# Questions for an antibody facing a YugN-like family protein

The target is a YugN-like family protein from Thermoactinomycetaceae: MRLLAKRITGIVCPRRVIDQTLTSQGFVRRRQHPPVYDIQIEDVASGTVYRLRIPTDSPHPDLGSSDETLLRLGPPSIRCNKSMKGHLRNQPIPSSVLTAANEKIAEIASYLRTPSYR

The starting binder is an antibody Fv, its heavy chain marked H: and its light chain L:, each numbered sequentially from its first residue: VH: EVQLVQSGAEVKKPGSSVKVSCKASGYTGPYDIVHWVRQAPGQGLEWIGYIIPEYGLTKYAQKFQGRVTLTSDKSTSTAYMELSSLRSEDTAVYYCARGDIIYPPMVVWGQGTTVTVSS VL: DIQMTQSPSSLSASVGDRVTITCRASEHVYNLVSWYQQKPGKVPKLLIYNDDELEEGVPSRFSGSGSGTDFTLTISSLQPEDVATYYCQHTWDPPFTFGQGTRLEIK

Here is the predicted structure of the unmutated complex.
């Protein structure tokens, strides 16, 4: 099982739509520019906390900085929040955490992939 | 259902300009992208650029930068491509094709407009 | 600009054969690759998007796969109506360049 990054990578939406959709799904927007969106996922079995991160960039930077600025979703990533020796960084992500992350990715894709021409 | 209908064939002299229209019939939304693609006789597809009508945003392939202008008229659901300083190698079929910013693939294609540039 | 290089440039195969066409991007384009079919005298038609998703109404013998820079279009059992030129295209960073095309013929 792996992170299903393909489902959302490359989606372009107005900043307002991305902010509303991702925060309604529990993501926290970071102060970075362009913004990055994080959600924490806990592995109940171990108590270890993982971070699912969705980065963005600006495919049309000349549009300005309003809520109508277009942002493009970059590939989501997941890692352990807790910095430990290289052992933890090299461990596979638990399947329960990957399942939860992929459910979030699928929900985001469902909300954002409503084609206007169909 | 959306259909794209393009203006008719054009015969032009070198150095002149051509303006091809692309009218959408059916629903269009705020996220529409209209792409322009050309195909010279016996050759492959070549991407020219796109316009996002809601925002008036354009991107052009570098080869066409400075010679192409993409515009749109939302009130008539019509996109336009103007290509200036025409040369014989601009002889091609010009297509418009529609996707959107969320779903960029070119799902709906116009019928094509033949532009012939001859001296 | 991101270049898309298709292989082979032309291909001849028999009805029922498995056909594979490849496309390589000069830079990582994630899964943002589409495949188009253009039959002689016709406008192009979208077959595959997001490297492996089948467009509505496209026969299930068509499939796509890929990862980042290397992409394939597969026809599991070639039919006579599949005679066409096939193009890949990326939609990551504009310009949204096409591959040069692969002309497919029946032996």

None of the binders discussed here has been made or tested; the structures are computed, and every effect on binding is a prediction.

## Heavy loop 2 and light loop 3

H:Ile52 sits in the second binding loop (CDR-H2) of the heavy chain, where it makes only slight contact with the target's His60 and Leu70. Does the mutation H:Ile52Tyr bring about stronger binding than that of the template, the best design so far?

Prediction: No, binding weakens, and the template stays as it is. The model finds no placement of this variant that can be trusted, so its new contacts cannot be read. Perhaps the larger, more polar tyrosine is hard to fit where isoleucine sits.

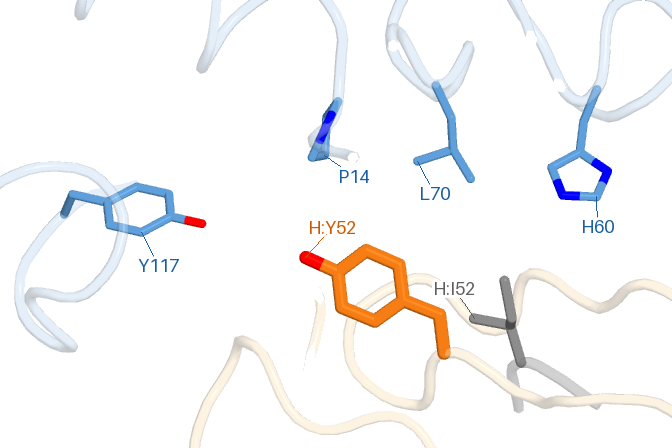
Close-up of H:Ile52Tyr, with the old side chain in gray, the new one in orange and the target's Pro14, His60, Leu70 and Tyr117 in blue. The close-ups each come from a single predicted structure, whose polar contacts are dashed; a bond that most other predictions lack is treated as absent in the text.

Now cross to the light chain. L:Asp93, in CDR-L3, forms a salt bridge with the target's Arg72. Glutamate carries the same negative charge on a side chain one carbon longer. If the L:Asp93Glu variant were made, would it lose grip on the target?

Prediction: Yes, its grip would loosen, so the template keeps its aspartate. Here too the modelled pose is unreliable, and the fate of the salt bridge stays unknown. Since the charge is unchanged, the extra length is the likelier problem.

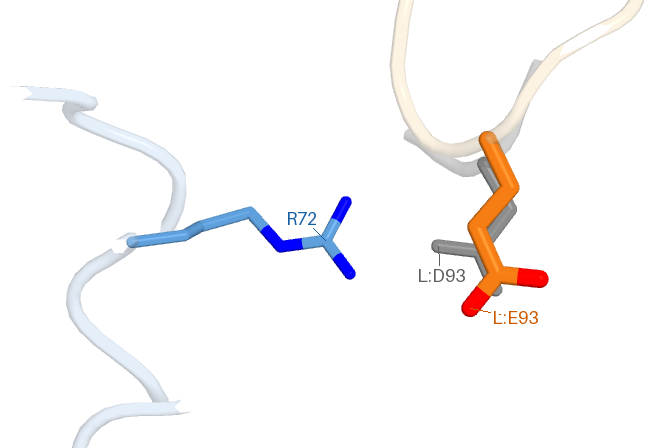
Close-up of L:Asp93Glu with the target's Arg72.

## The tip of heavy loop 3

H:Ile101 lies in CDR-H3 and packs against the target's Val12. The mutation H:Ile101Phe exchanges a branched aliphatic side chain for a larger, aromatic one. Does this variant bind the target less well than the template?

Prediction: No, it binds better, and it becomes the new template. H:Phe101 keeps the contact with Val12 and adds one with Cys13. A plausible reason is that the bigger hydrophobic side chain covers more of this nonpolar patch.

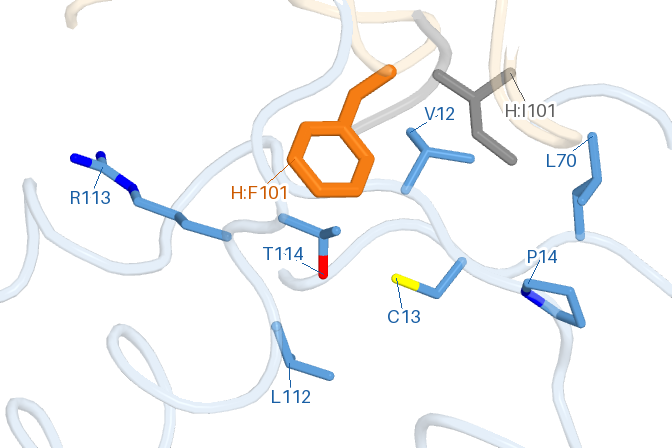
Close-up of H:Ile101Phe with the target's Val12, Cys13, Pro14, Leu70, Leu112, Arg113 and Thr114.

One residue earlier in the same loop is H:Asp100, which has no lasting contact with the target in the current template. Does H:Asp100Leu, which replaces a charged side chain with a hydrophobic one, bring about stronger binding?

Prediction: Yes, stronger binding results, and the template now carries H:Leu100 beside H:Phe101. The leucine packs on the target's Tyr117. An aliphatic side chain probably suits that aromatic neighbor better than a charged one does.

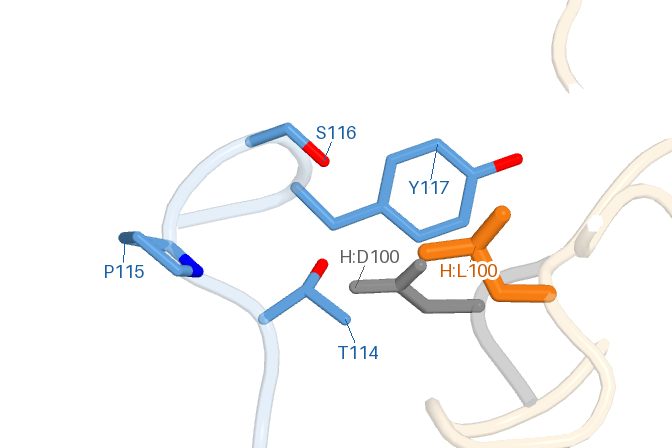
Close-up of H:Asp100Leu with the target's Thr114, Pro115, Ser116 and Tyr117.

## Light loop 2, then back to heavy loop 3

L:Leu54 belongs to CDR-L2. Several of its neighbors in that loop are acidic, but the leucine itself has no stable contact with the target. If the L:Leu54Val variant were made, would it lose grip?

Prediction: No, its grip stays about the same, and the template is left unchanged. Valine makes no stable contact either. With neither side chain engaged, it is reasonable that trimming one has little effect.

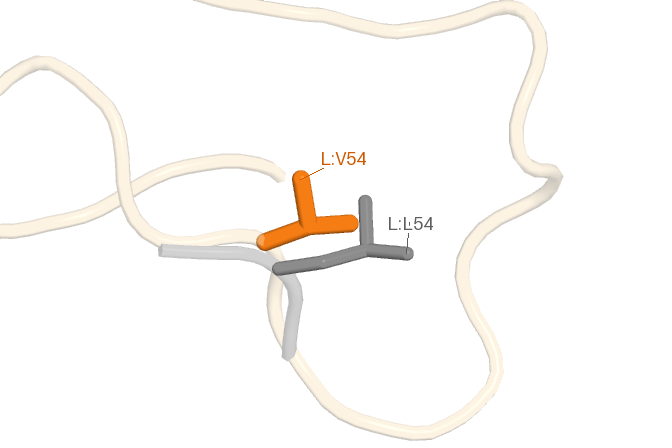
Close-up of L:Leu54Val, with no target residue close enough to be drawn.

H:Pro104, further along CDR-H3, likewise touches nothing consistently. The mutation H:Pro104Tyr removes a rigid residue and brings in a large aromatic one. Does the variant bind the target less well than the template?

Prediction: No, it binds better, and H:Tyr104 joins the template. Yet the tyrosine gains no firm contact of its own. The changes lie elsewhere: H:Val2 packs on the target's Tyr117, H:Asp32 hydrogen-bonds to that same tyrosine, and H:Leu57 packs on Leu70, while H:Ile102 gives up its packing on Val12. The benefit therefore looks indirect, perhaps because the loop is freed from proline's stiffness, though the contacts do not prove it.

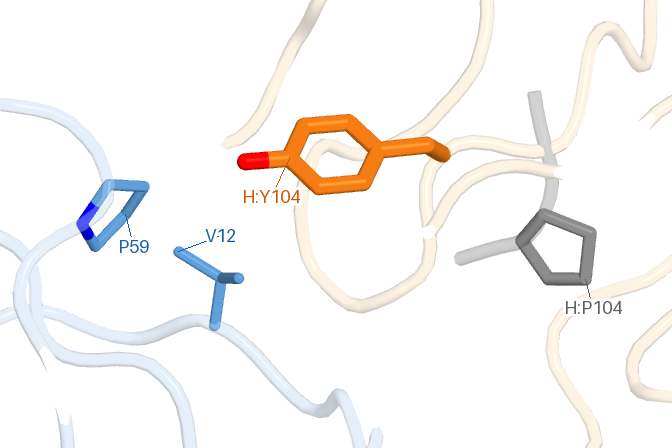
Close-up of H:Pro104Tyr with the target's Val12 and Pro59.

## Heavy loop 1 and the base of heavy loop 3

H:Tyr31, in CDR-H1, packs on the target's Pro14 and Thr114. The mutation H:Tyr31Phe keeps the aromatic ring and removes only the hydroxyl group. Does it bring about stronger binding than that of the template?

Prediction: No, binding weakens greatly, and the template retains its tyrosine. The model offers no dependable pose for the variant. The size of the loss hints that the hydroxyl matters, but the tyrosine's known contacts are packing ones and do not show how.

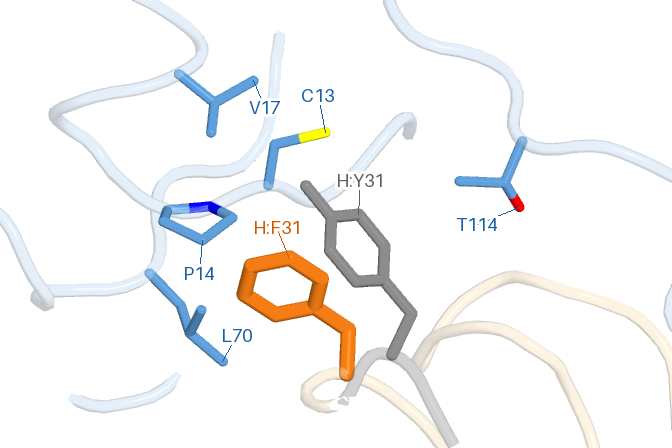
Close-up of H:Tyr31Phe, the variant laid onto the earlier design's pose, with the target's Cys13, Pro14, Val17, Leu70 and Thr114.

In CDR-H3, H:Ile102 pairs with the target's Val12 through a hydrogen bond between the two backbones, and its side chain packs on Cys13. If the H:Ile102Thr variant were made, would it lose grip on the target?

Prediction: No, its grip stays about the same; the template keeps isoleucine for now. Threonine makes only glancing contacts, with the target's Gly10, Ile11, Val12, Cys13 and Leu112, and H:Asp32 lets go of Tyr117. On contacts alone one might expect a loss, so they do not explain this result.

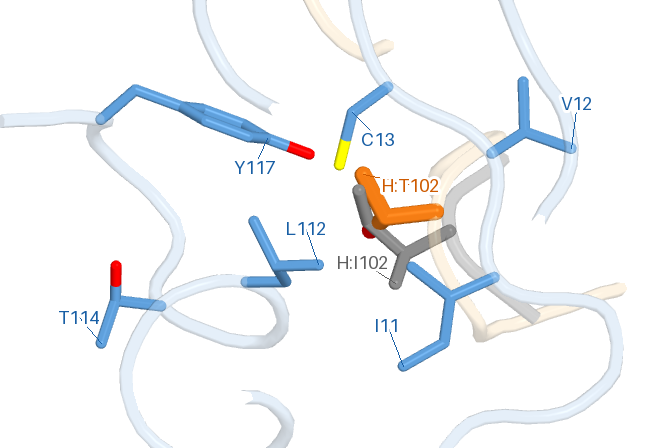
Close-up of H:Ile102Thr with the target's Ile11, Val12, Cys13, Leu112, Thr114 and Tyr117.

At the far end of the same loop, H:Val108 packs on the target's Tyr117. Does the H:Val108Ser variant, with a smaller and more polar side chain, bind less well than the template?

Prediction: Yes, far less well, and the template keeps valine. No trustworthy pose emerges, so the new contacts are unknown. The likely cost is the loss of a hydrophobic side chain beside an aromatic ring.

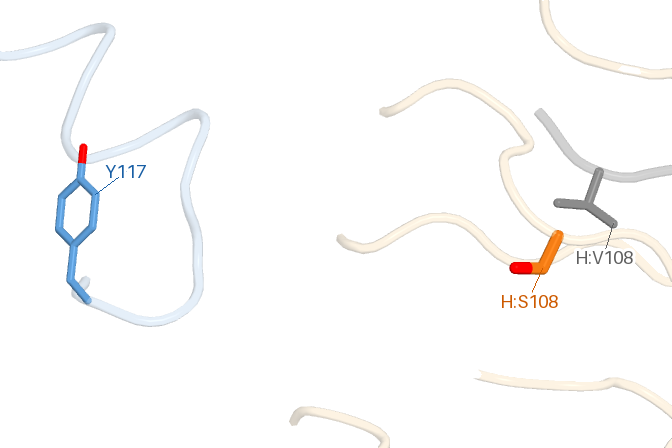
Close-up of H:Val108Ser with the target's Tyr117.

## Heavy loop 3 together with light loop 1

Three mutations now arrive at once: H:Ile102Thr, H:Tyr103Leu and L:Asn31Gln. In the template, H:Ile102 has its backbone pairing with the target's Val12 and its packing on Cys13, and H:Tyr103 packs on Arg113. In CDR-L1, the side chain of L:Asn31 hydrogen-bonds to the backbone of Lys6 and also packs on that lysine. Does the triple variant bring about stronger binding?

Prediction: Yes, stronger binding results, and all three mutations enter the template. H:Thr102 keeps the backbone pairing but not the packing on Cys13. H:Leu103 packs on Ile11 as well as Arg113, and the side chain of L:Gln31 reaches the backbones of both Lys6 and Thr9. H:Asp32 again loses Tyr117. Since H:Ile102Thr alone changes little, the gain probably involves the leucine, the longer glutamine or the combination; nothing here separates them.

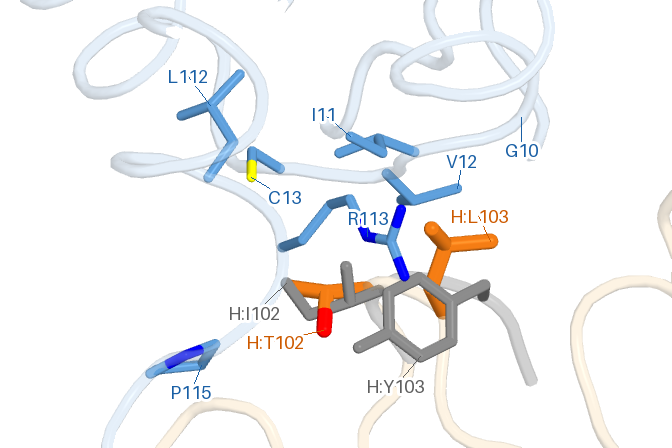
Close-up of H:Ile102Thr and H:Tyr103Leu with the target's Gly10, Ile11, Val12, Cys13, Leu112, Arg113 and Pro115.

## Light loop 3, then heavy loop 3 again

L:Trp92, in CDR-L3, hydrogen-bonds to the target's Arg72 through its backbone and packs on the same arginine. If the L:Trp92Tyr variant were made, would it lose grip?

Prediction: No, its grip stays about the same, and the template keeps tryptophan. Tyrosine preserves both contacts, and the side chain of L:Asn50 gains a hydrogen bond to the backbone of Lys6. The match makes sense if any sizeable aromatic ring can rest against Arg72.

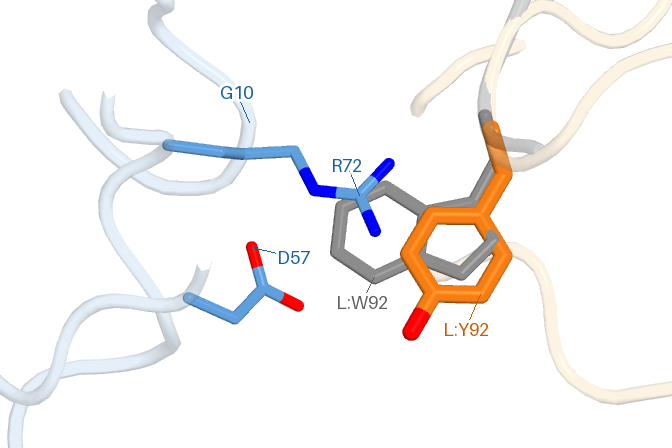
Close-up of L:Trp92Tyr with the target's Gly10, Asp57 and Arg72.

H:Tyr104 is back in question. In the present template it only grazes the target's Arg113 and Thr114. Does H:Tyr104Asn, which substitutes a small polar side chain, bind less well?

Prediction: No, about as well, so the template stands. Asparagine has no lasting contact, but the tyrosine had little to lose. Set beside the earlier proline result, this suggests that the absence of proline may count for more than the tyrosine ring.

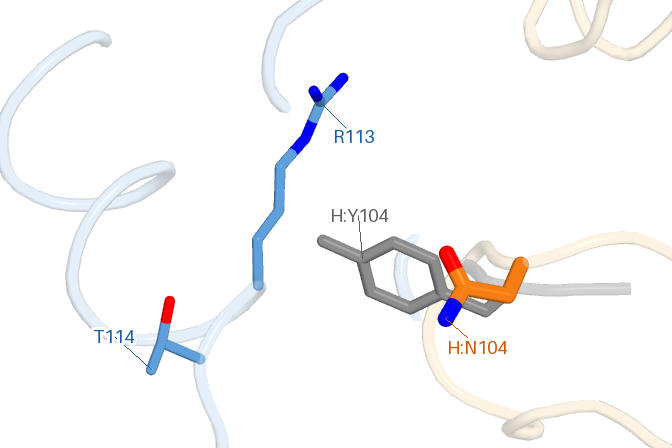
Close-up of H:Tyr104Asn with the target's Arg113 and Thr114.

## All three heavy loops

Another triple variant spans the heavy chain: H:Tyr31Ile, H:Lys59Val and H:Thr102Glu. In the template, H:Tyr31 packs on the target's Pro14 and Pro115, H:Lys59 packs on His60, and H:Thr102 pairs with Val12 through the backbone. Does this variant bring about stronger binding than that of the template?

Prediction: No, binding weakens greatly, and none of the three is adopted. H:Ile31 retains only Pro14, while H:Val59 still packs on His60. H:Glu102 gains a salt bridge with Arg113 but loses the backbone pairing. The whole pose shifts: H:Phe101 leaves Val12 and Leu70, and H:Tyr104 moves onto Val12. The new charge pair evidently does not make up for the rest, but the blame cannot be divided among the mutations.

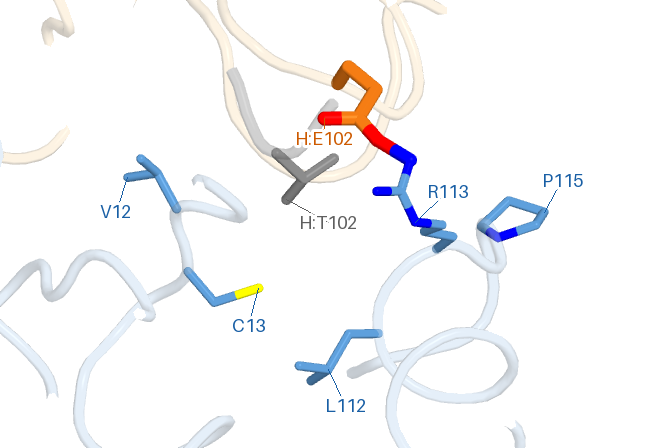
Close-up of H:Thr102Glu with the target's Val12, Cys13, Leu112, Arg113 and Pro115.

Position 102 raises one more question. H:Thr102 holds the target's Val12 by backbone pairing alone. If the H:Thr102Ile variant were made, would it lose grip?

Prediction: No, its grip stays about the same, and the template keeps threonine. Isoleucine maintains the pairing and adds packing on Arg113, while L:Asn50 gains a hydrogen bond to the backbone of Lys6. The shared backbone pairing may be what matters most here.

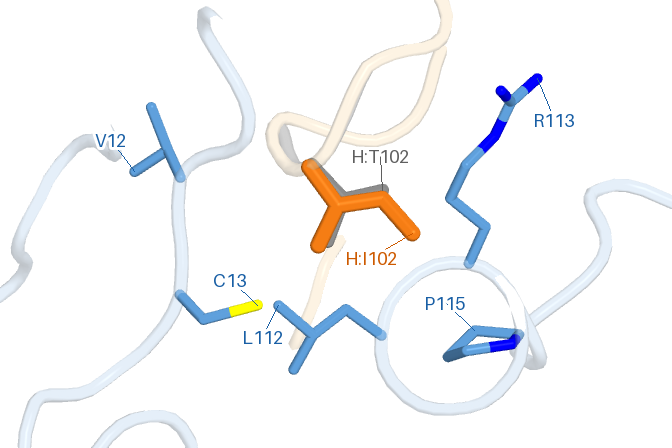
Close-up of H:Thr102Ile with the target's Val12, Cys13, Leu112, Arg113 and Pro115.

## The whole interface

The best design overall is the template that emerges from the first triple variant. It carries H:Asp100Leu, H:Ile101Phe, H:Ile102Thr, H:Tyr103Leu, H:Pro104Tyr and L:Asn31Gln, and is predicted to bind far better than the starting design: VH: EVQLVQSGAEVKKPGSSVKVSCKASGYTGPYDIVHWVRQAPGQGLEWIGYIIPEYGLTKYAQKFQGRVTLTSDKSTSTAYMELSSLRSEDTAVYYCARGLFTLYPMVVWGQGTTVTVSS VL: DIQMTQSPSSLSASVGDRVTITCRASEHVYQLVSWYQQKPGKVPKLLIYNDDELEEGVPSRFSGSGSGTDFTLTISSLQPEDVATYYCQHTWDPPFTFGQGTRLEIK

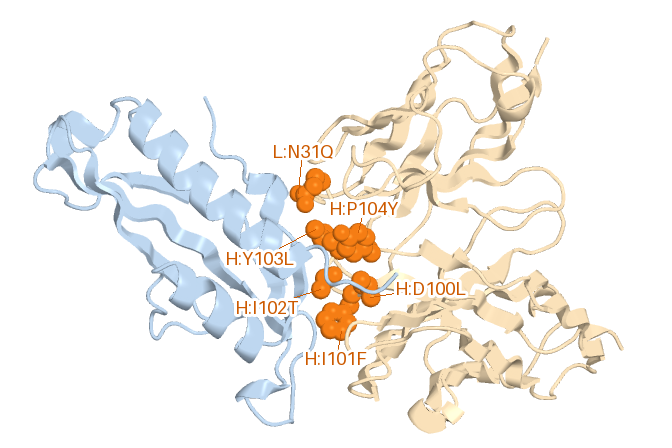
The whole final complex, target in pale blue and binder in pale orange, with the side chains that differ from the start as orange spheres.

What, then, does this target want from a binder? The predictions favor a hydrophobic CDR-H3: leucine at H:100 and valine at H:108 against Tyr117, and phenylalanine at H:101 over Val12. Leucine at H:103 looks helpful beside Ile11, though it is tested only in company. Position H:102 accepts threonine or isoleucine, both compatible with backbone pairing to Val12; glutamate appears only in a triple variant that fares badly. At H:104, tyrosine and asparagine do equally well, and both look preferable to proline.

H:Tyr31 should stay tyrosine, since even phenylalanine is predicted to be costly, and H:52 should not become tyrosine. On the light chain, the basic residues of the target call for acids: L:Asp51 and L:Asp52 face Lys6, L:Glu53 faces Arg113 and L:Glu55 faces Arg118, although none of these four is varied here. L:Asp93 faces Arg72, and there the shorter acid is favored. L:92 wants an aromatic residue, and glutamine at L:31 is promising but not proven on its own. Above all, the predictions advise against a polar side chain in place of H:Val108, and against assuming that a new salt bridge will repay a disturbed pose.